# A helical minibinder against dihydrofolate reductase

The starting design was a 65-residue, three-helix minibinder that lay across dihydrofolate reductase from Loigolactobacillus coryniformis, with its second helix at the centre of the interface.

Target sequence: MTIAFMWAEARDHLIGANGHLPWHLPADLQHFKQTTLNQIVVMGRKTYAGMGKPLPGRTNIVLSQQVDYPVAPGVILLNNVAAVLDYASAHPQQETIIIGGAQIFALFKEYVTRLYVTEIDATFSGDTYMPALDWSAFKRVAFQAGEIDTKNKYPYSFATYQRRDE

Starting binder: MEELKEEVDEKVEEAMEKVREAKERGEDAEAEAERLGRIMFRLRFGYMDPAELEEIRRELEEILQ

Predicted structure:
Amino acid sequence: MTIAFMWAEARDHLIGANGHLPWHLPADLQHFKQTTLNQIVVMGRKTYAGMGKPLPGRTNIVLSQQVDYPVAPGVILLNNVAAVLDYASAHPQQETIIIGGAQIFALFKEYVTRLYVTEIDATFSGDTYMPALDWSAFKRVAFQAGEIDTKNKYPYSFATYQRRDE
Amino acid sequence: MEELKEEVDEKVEEAMEKVREAKERGEDAEAEAERLGRIMFRLRFGYMDPAELEEIRRELEEILQ
Repeated sequence: MTIAFMWAEARDHLIGANGHLPWHLPADLQHFKQTTLNQIVVMGRKTYAGMGKPLPGRTNIVLSQQVDYPVAPGVILLNNVAAVLDYASAHPQQETIIIGGAQIFALFKEYVTRLYVTEIDATFSGDTYMPALDWSAFKRVAFQAGEIDTKNKYPYSFATYQRRDE
Repeated sequence: MEELKEEVDEKVEEAMEKVREAKERGEDAEAEAERLGRIMFRLRFGYMDPAELEEIRRELEEILQ
């Protein structure tokens, strides 16, 4: 099974502000869609609520300790990390991509083997940060520098990291 | 669909500028900033259909008024 993280961060590992994004970067929206399509996405309640509806073309998992948390038809509610790992093991041809928030990333730090990172080289005000990762355990396997244009107004890059073989 | 996505992107940029300018004038724009932030969050995860994009466009128009 493959457990992956996908997130976008600004300087100082900022990923959000009051449950929102402090930036608008259309290239990243497309990158997120292309990377997650046909895969399994795992999210917490706040991320799920913020989306407004489940992501089409993907298996949507909401992770919550609330056993009766309401989810839309077709969305899978799981109550703990072990249940998510079991689901991922049963679907070895898909990646299980954790998409946030910070608390959900933290729960899977020990299991993650692949990182999809959008790095935005700009500073914003916010209150939510990506949990610390042991970056020495990963090597960069793909990199694409973005171009600033009329729609994408910050320097950015897309990087993929893979956990090193032990 | 592409025209609506372009319009929404454009209105997001306009709304961001409006909120920034209001804060520079010392005006209270926190409600608008929060609405805009939620819109940008929805767009980040978006696989949006036309009806959802139209809803977002209308919400942006309210911020821009």

On helix 2, binder Arg44 formed a salt bridge with target Asp28, amid the target's hydrophobic Leu21, Leu29 and Phe32. Binder Phe41 and Phe45 covered the neighbouring surface around target Met51. Helix 1 ran past the target loops bearing His24 and Lys151, while binder Asp49 and Glu52 paired with target Lys53.

All structures and binding effects described here were computed, and none was measured in an experiment. Each design was made by editing the best binder so far, called the template.

## Helix 2 and its flanking contacts

With alanine in place of Asp9, valine in place of Leu43 and methionine in place of Tyr47, predicted affinity was lower. Asp9 had hydrogen-bonded to target His24, Tyr47 had rested on target Pro56, and Leu43 had made little contact. Alanine's side chain cannot supply that hydrogen bond, a possible cause, but the new complex could not be modelled reliably.

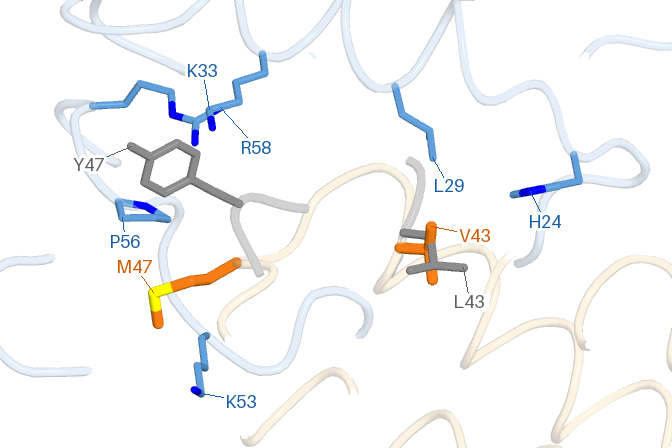
Methionine in place of Tyr47 and valine in place of Leu43, with old side chains gray, new ones orange, and target residues including His24, Leu29 and Pro56 blue. These views use one predicted model apiece and draw its polar contacts as dashes; the text counts only contacts that most of the models share.

Glutamine in place of Val12 and methionine in place of Phe45 gave a predicted loss. Val12 had touched target His24, and Phe45 had sat against target Phe32, Met51 and Ile99. A flexible methionine may fill that hydrophobic patch less well than a ring, although the binder's new position was uncertain.

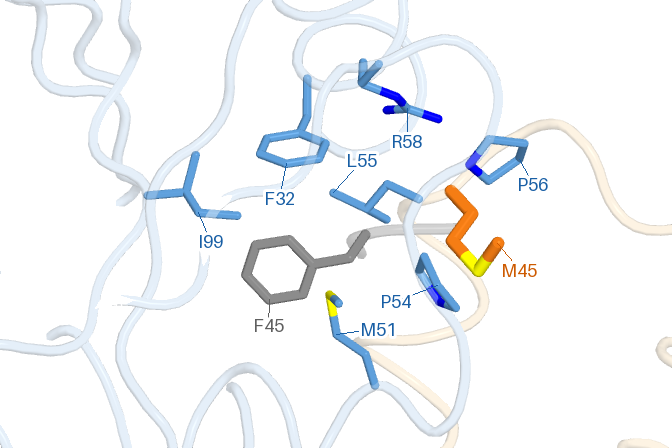
Methionine in place of Phe45, near target Phe32, Met51 and Ile99.

A design with leucine in place of Asp9, serine in place of Met40 and lysine in place of Tyr47 was predicted to bind far worse. Met40 had covered target Trp23 and His24, which a small polar serine would struggle to do, and the Asp9 carboxylate was gone again. Without a dependable structure, these remained guesses.

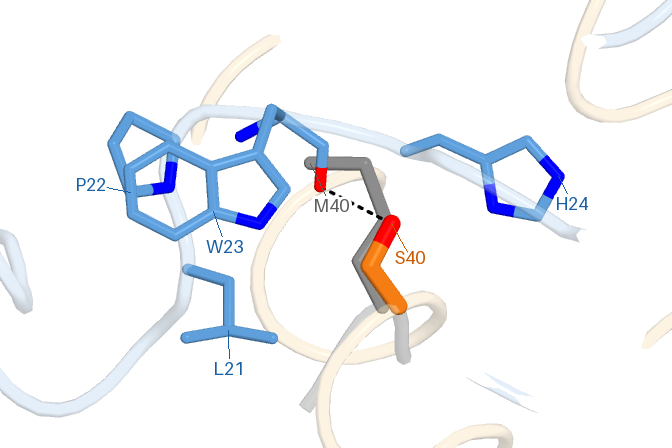
Serine in place of Met40, beside target Trp23 and His24.

Glutamine in place of Glu6, tyrosine in place of Met16 and tyrosine in place of Arg44 lowered predicted affinity. Glu6 and Arg44 had formed salt bridges with target Lys151 and Asp28, respectively, while Met16 was peripheral. No trustworthy arrangement emerged, but neutral replacements could not have kept either charge pair.

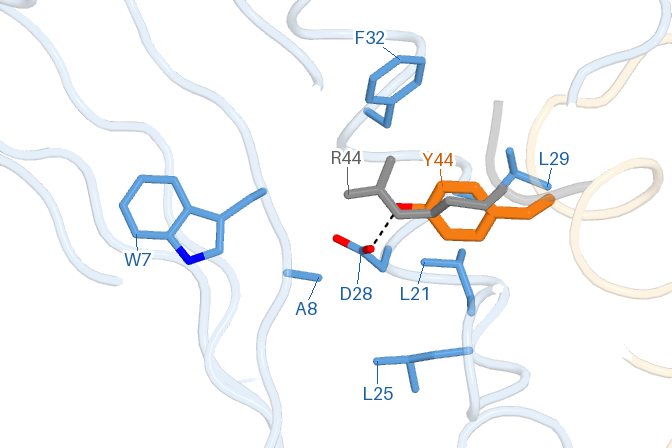
Tyrosine in place of Arg44, among target Leu21, Asp28, Leu29 and Phe32.

Leucine in place of Arg42, glutamine in place of Leu43 and glutamate in place of Phe45 brought a predicted loss. The first two positions had only grazed the target. Putting a carboxylate against target Phe32 and Met51 would probably be costly, though the modelled complex was too uncertain to confirm this.

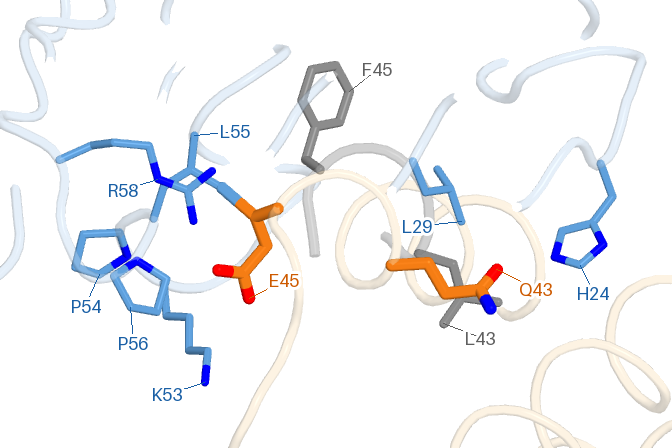
Glutamate in place of Phe45 and glutamine in place of Leu43, with target Leu29, Leu55 and Arg58.

## The target loops around His20 and Lys151

With asparagine in place of Glu6 and glutamine in place of Phe41, predicted affinity was much higher, and this design became the template. Asn6 hydrogen-bonded to target Lys151, replacing the salt bridge. Gln41 lay against target His20 and Gly50, giving up the ring's contacts with Thr47 and Met51. Binder Arg44 also traded its salt bridge for a hydrogen bond to the backbone of target Ile99. Neither edit could be credited alone.

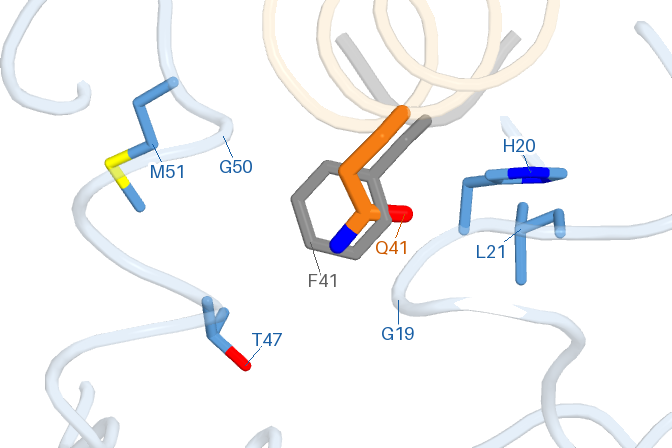
Glutamine in place of Phe41, near target His20, Thr47, Gly50 and Met51.

Tryptophan in place of Met16, threonine in place of Arg42 and serine in place of Asp49 produced a large predicted loss. Arg42 had touched target Gly52, and Asp49 had paired with target Lys53. Losing that charge pair, or crowding the target's His24 loop with tryptophan, might have been responsible, but the binder could not be placed with confidence.

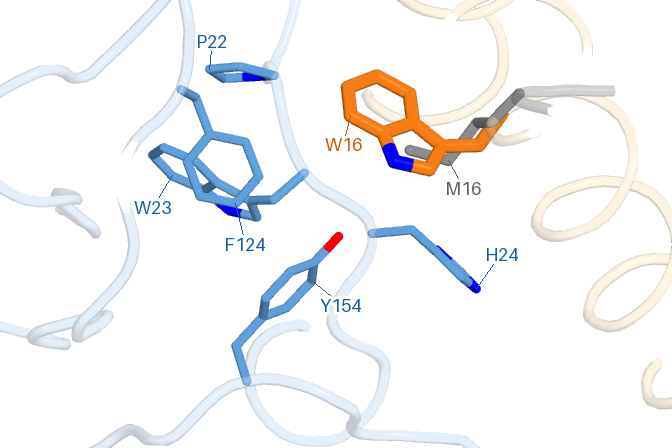
Tryptophan in place of Met16, beside target Pro22, Trp23, His24 and Tyr154.

The design with tyrosine in place of Glu13, aspartate in place of Glu34 and phenylalanine in place of Gln41 was predicted to bind better and became the template. Glu13 had simply leaned on target Lys153. Tyr13 kept that contact, added target His24, and hydrogen-bonded to the backbones of His24 and Lys151, bridging two target loops. Asp34 only brushed target His20.

The restored Phe41 spread across target Gly19, His20, Leu21, Thr47, Gly50 and Met51, and binder Gly37 gained a backbone hydrogen bond with target Leu21. Glutamine at 41 therefore seemed dispensable, while Asn6 was carried forward.

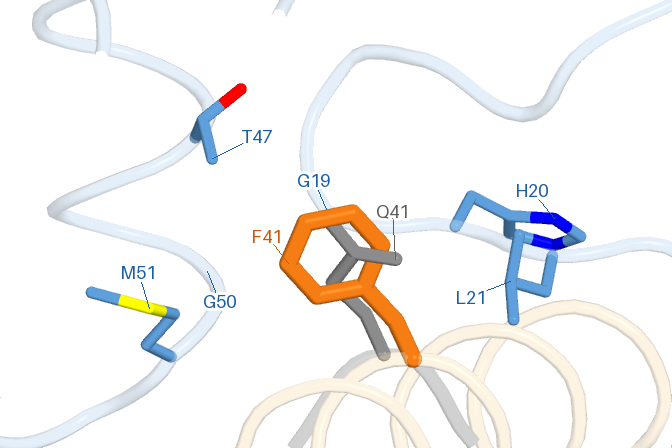
Phenylalanine in place of Gln41, with target Gly19, His20, Leu21, Thr47 and Gly50.

## The hydrophobic centre and its rim

Leucine in place of Met16, phenylalanine in place of Asp34 and tryptophan in place of Phe45 lowered predicted affinity. Phe34 settled on target His20, and Trp45 added target Thr47 and Leu55 to the old ring's contacts. However, binder Phe41 lost touch with target Met51, and binder Arg44 packed less closely on target Asp28. The extra bulk may have displaced useful neighbours.

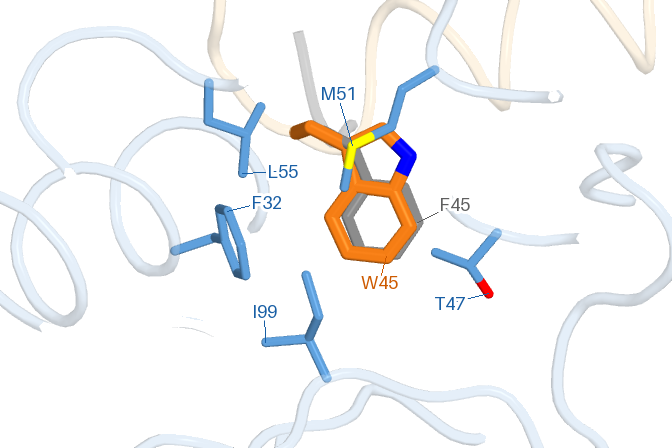
Tryptophan in place of Phe45, among target Phe32, Thr47, Met51, Leu55 and Ile99.

Isoleucine in place of Phe41, glycine in place of Arg44 and serine in place of Asp49 led to much lower predicted affinity. Ile41 reached only target Gly50 and Met51. The edited positions lost their salt bridges to target Asp28 and Lys53, and binder Gly37 lost its backbone bond. Glycine probably also left a cavity and weakened helix 2.

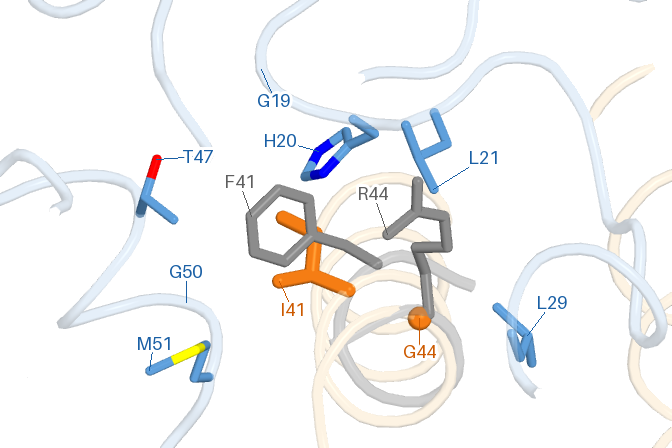
Isoleucine in place of Phe41 and glycine in place of Arg44, near target Leu21, Leu29, Gly50 and Met51.

Serine in place of Val12, leucine in place of Met40 and serine in place of Gly46 gave a predicted gain, making this the new template. Ser12 still touched target His24, Leu40 kept target Leu21 and His24 but let go of Pro22 and Trp23, and Ser46 had no lasting contact. Nearby, binder Arg42, Phe45 and Tyr47 picked up target Met51, Leu55 and Leu29, respectively, while some other packing was lost. The edited residues' own contacts did not explain the gain, though replacing a glycine may have steadied the helix.

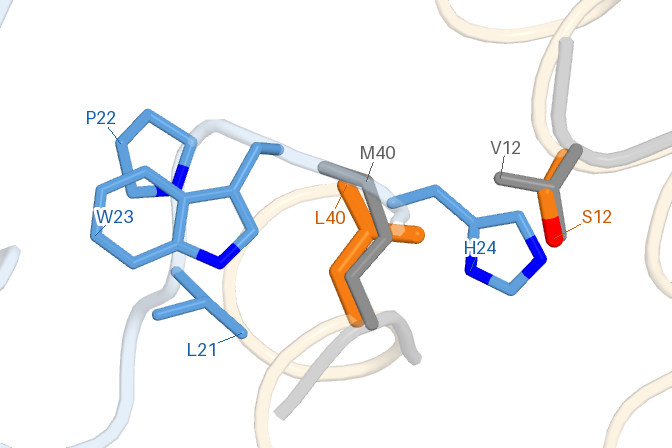
Leucine in place of Met40 and serine in place of Val12, along target Leu21 to His24.

With arginine in place of Glu21, valine in place of Tyr47 and isoleucine in place of Leu64, predicted affinity was essentially unchanged, so the template stayed. Binder positions 21 and 64 had no steady contact before or after. Val47 gave up the tyrosine's contacts with target Pro26 and Leu29, suggesting that these contributed little.

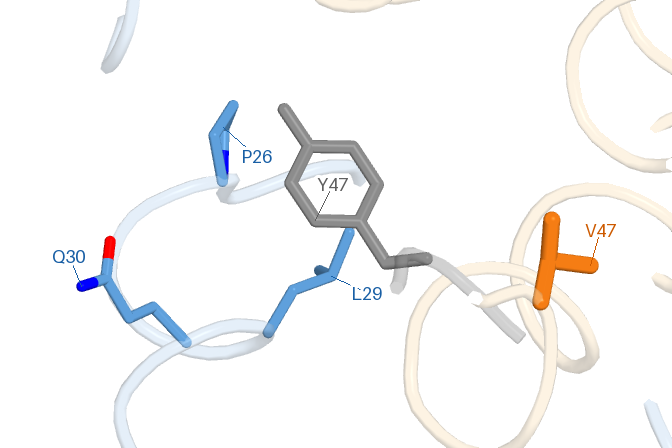
Valine in place of Tyr47, near target Pro26, Leu29 and Gln30.

Glutamate in place of Asn6 and glutamine in place of Phe41 caused a large predicted loss. Glu6 scarcely reached target Lys151, and Gln41 kept only target His20. Binder Asp34, which by now engaged His20, lost its packing and backbone bond there, and the bond from binder Gly37 to target Leu21 disappeared. Because Gln41 had earlier accompanied a large predicted gain alongside Asn6, asparagine looked the likelier source of that gain, although the surrounding sequence differed.

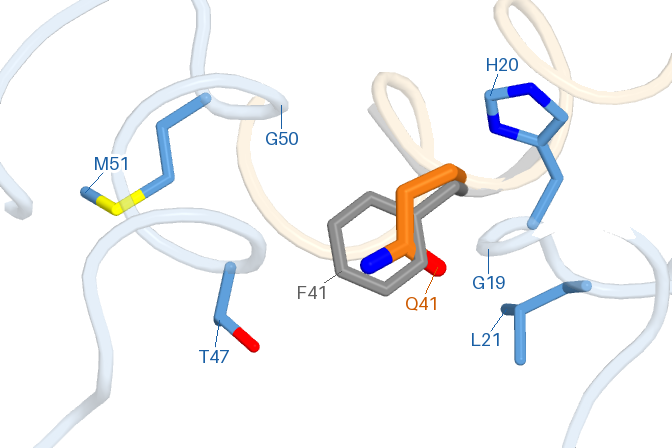
Glutamine in place of Phe41, with target Gly19, His20, Leu21 and Thr47.

A design carrying aspartate in place of Asn6, leucine in place of Asp9 and valine in place of Phe45 was predicted to bind far worse. Asp6 formed a salt bridge with target Lys151, Leu9 hydrogen-bonded to target His24 only through its backbone, and Val45 touched the same residues as the ring had. Binder Asp34 lost its hold on target His20. Thinner packing at 45 or the missing Asp9 carboxylate could have mattered, despite the similar contacts.

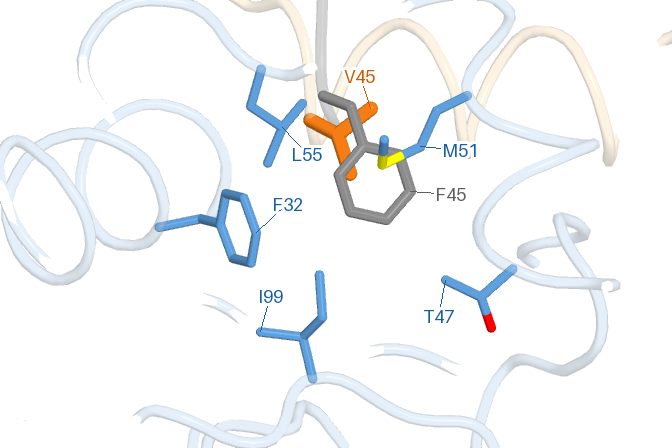
Valine in place of Phe45, facing target Phe32, Met51 and Leu55.

Valine in place of Leu40 and serine in place of Phe41 left predicted affinity much lower. Val40 hardly reached target Leu21. Ser41 touched target His20 and hydrogen-bonded to the Leu21 backbone, but abandoned target Gly19, Thr47 and Gly50, and binder Asp34 again came away from His20. The new hydrogen bond apparently could not repay the lost hydrophobic packing.

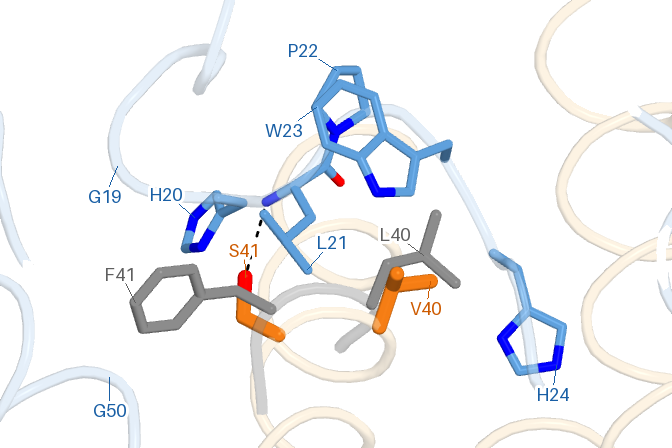
Serine in place of Phe41 and valine in place of Leu40, along target Gly19 to His24.

Tyrosine in place of Phe41, phenylalanine in place of Leu43 and glutamate in place of Arg44 resulted in a large predicted loss. The new geometry was unreliable, but the charge reversal was a natural suspect, since it put an acid where arginine had paired with target Asp28. Added bulk at the closely surrounded position 41 or the peripheral position 43 may have contributed.

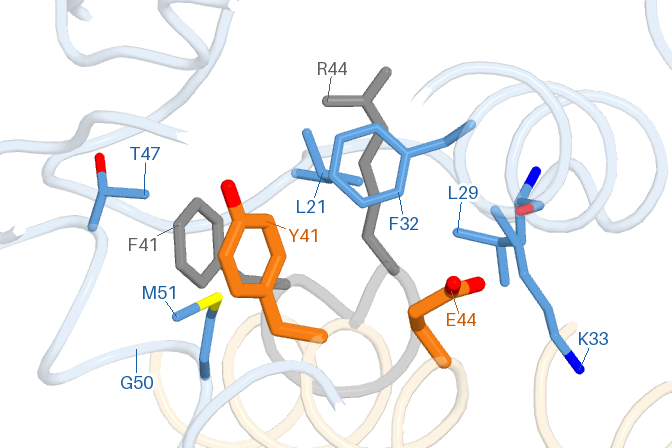
Tyrosine in place of Phe41 and glutamate in place of Arg44, near target Leu21, Leu29, Phe32 and Thr47.

## Position 45 and the adjoining binder loop

With glycine in place of Met16, methionine in place of Phe45 and aspartate in place of Met48, the binder was predicted to bind worse. Gly16 lost the contact with target Trp23, while Met45 kept the ring's partners. Asp48 exchanged packing on target Gln30 and Lys33 for a salt bridge with Lys33. That bridge perhaps could not offset a missing ring and a glycine within helix 1.

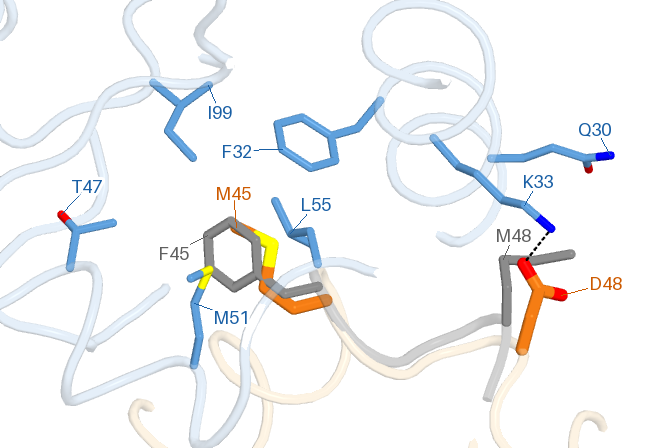
Methionine in place of Phe45 and aspartate in place of Met48, with target Gln30, Phe32, Lys33 and Met51.

Tryptophan in place of Tyr13, tyrosine in place of Phe45 and phenylalanine in place of Tyr47 sharply lowered predicted affinity. Trp13 reached target Tyr154 and kept the bond to the Lys151 backbone, but lost the one to His24. Tyr45 added target Ile99, while Phe47 lost target Pro26. Plausible costs were the broken hydrogen-bond bridge between the target loops and a hydroxyl in hydrophobic surroundings at 45.

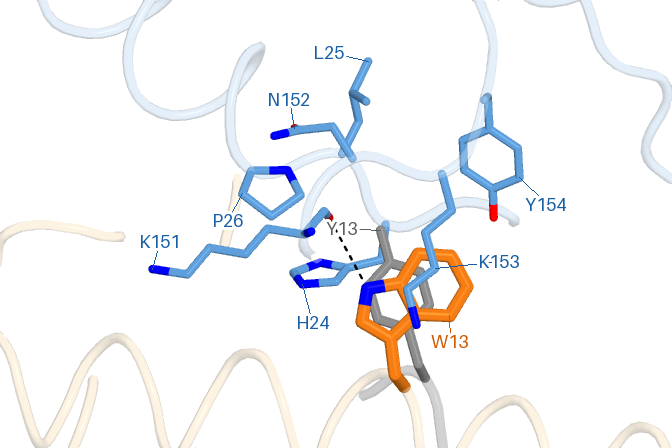
Tryptophan in place of Tyr13, among target His24, Lys151, Lys153 and Tyr154.

Aspartate in place of Asn6, glutamate in place of Tyr47 and leucine in place of Met48 left predicted affinity about the same, and the template was kept. Asp6 paired with target Lys151. Glu47 left target Pro26 and Leu29 for Lys33 and Pro56, adding a salt bridge to target Arg58 and a bond from its backbone to target Lys53. Leu48 made only glancing contact. The binder loop seemed able to swap partners with little net effect.

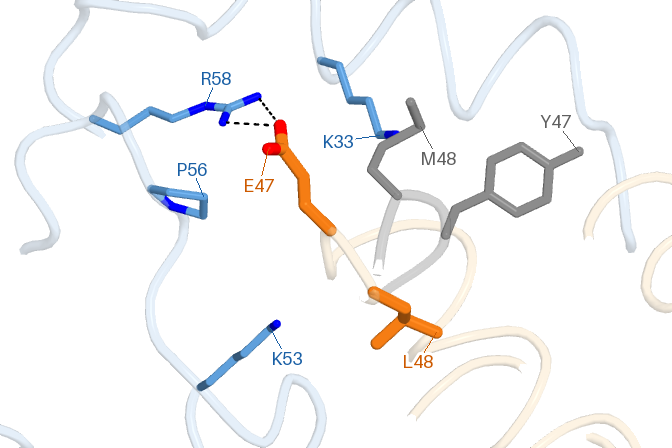
Glutamate in place of Tyr47 and leucine in place of Met48, with the old binder overlaid on the new pose near target Lys33, Lys53, Pro56 and Arg58.

## The whole interface

The best design overall carried Asn6, Ser12, Tyr13, Asp34, Leu40 and Ser46, with Phe41 restored. It was predicted to bind far better than the starting design, and its interface was modelled with confidence.

Final binder: MEELKNEVDEKSYEAMEKVREAKERGEDAEAEADRLGRILFRLRFSYMDPAELEEIRRELEEILQ

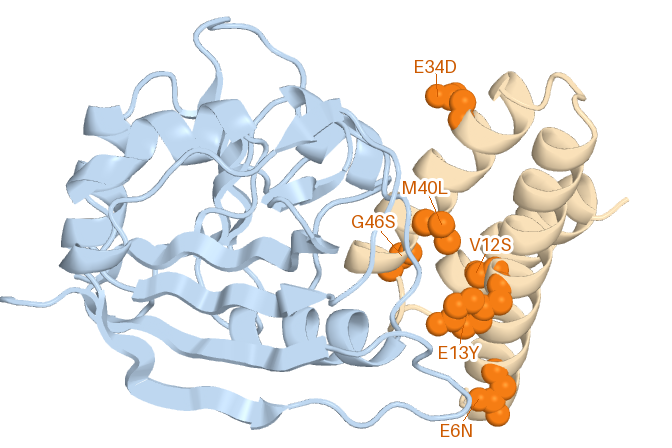
The whole final complex, with the target pale blue, the binder pale orange and side chains that differ from the start as orange spheres.

The predictions favored an interface centred on binder helix 2, although every design combined edits, so preferences at single positions remained inferences. Position 40 suited a hydrophobic side chain long enough to reach target Leu21 and His24. Phenylalanine suited 41, spanning target His20 to Gly50, and also 45, against target Phe32, Met51 and Leu55. Arginine at 44 offered both a long chain for packing and a positive charge for target Asp28. Binder Asp34 and the Gly37 backbone held the target's His20 loop.

On helix 1, the predictions favored hydrogen bonding: a short asparagine or perhaps aspartate at 6 for target Lys151, aspartate at 9 for target His24, and tyrosine at 13 to link both loops. In the binder loop, position 47 tolerated variety, whereas an acid at 49 facing target Lys53 appeared worth keeping. The edits to avoid were those that accompanied predicted losses: small side chains at 40 and 41, any tested replacement of Asp9, Arg44 or Phe45, and tryptophan at 13, even where a larger ring touched more of the target.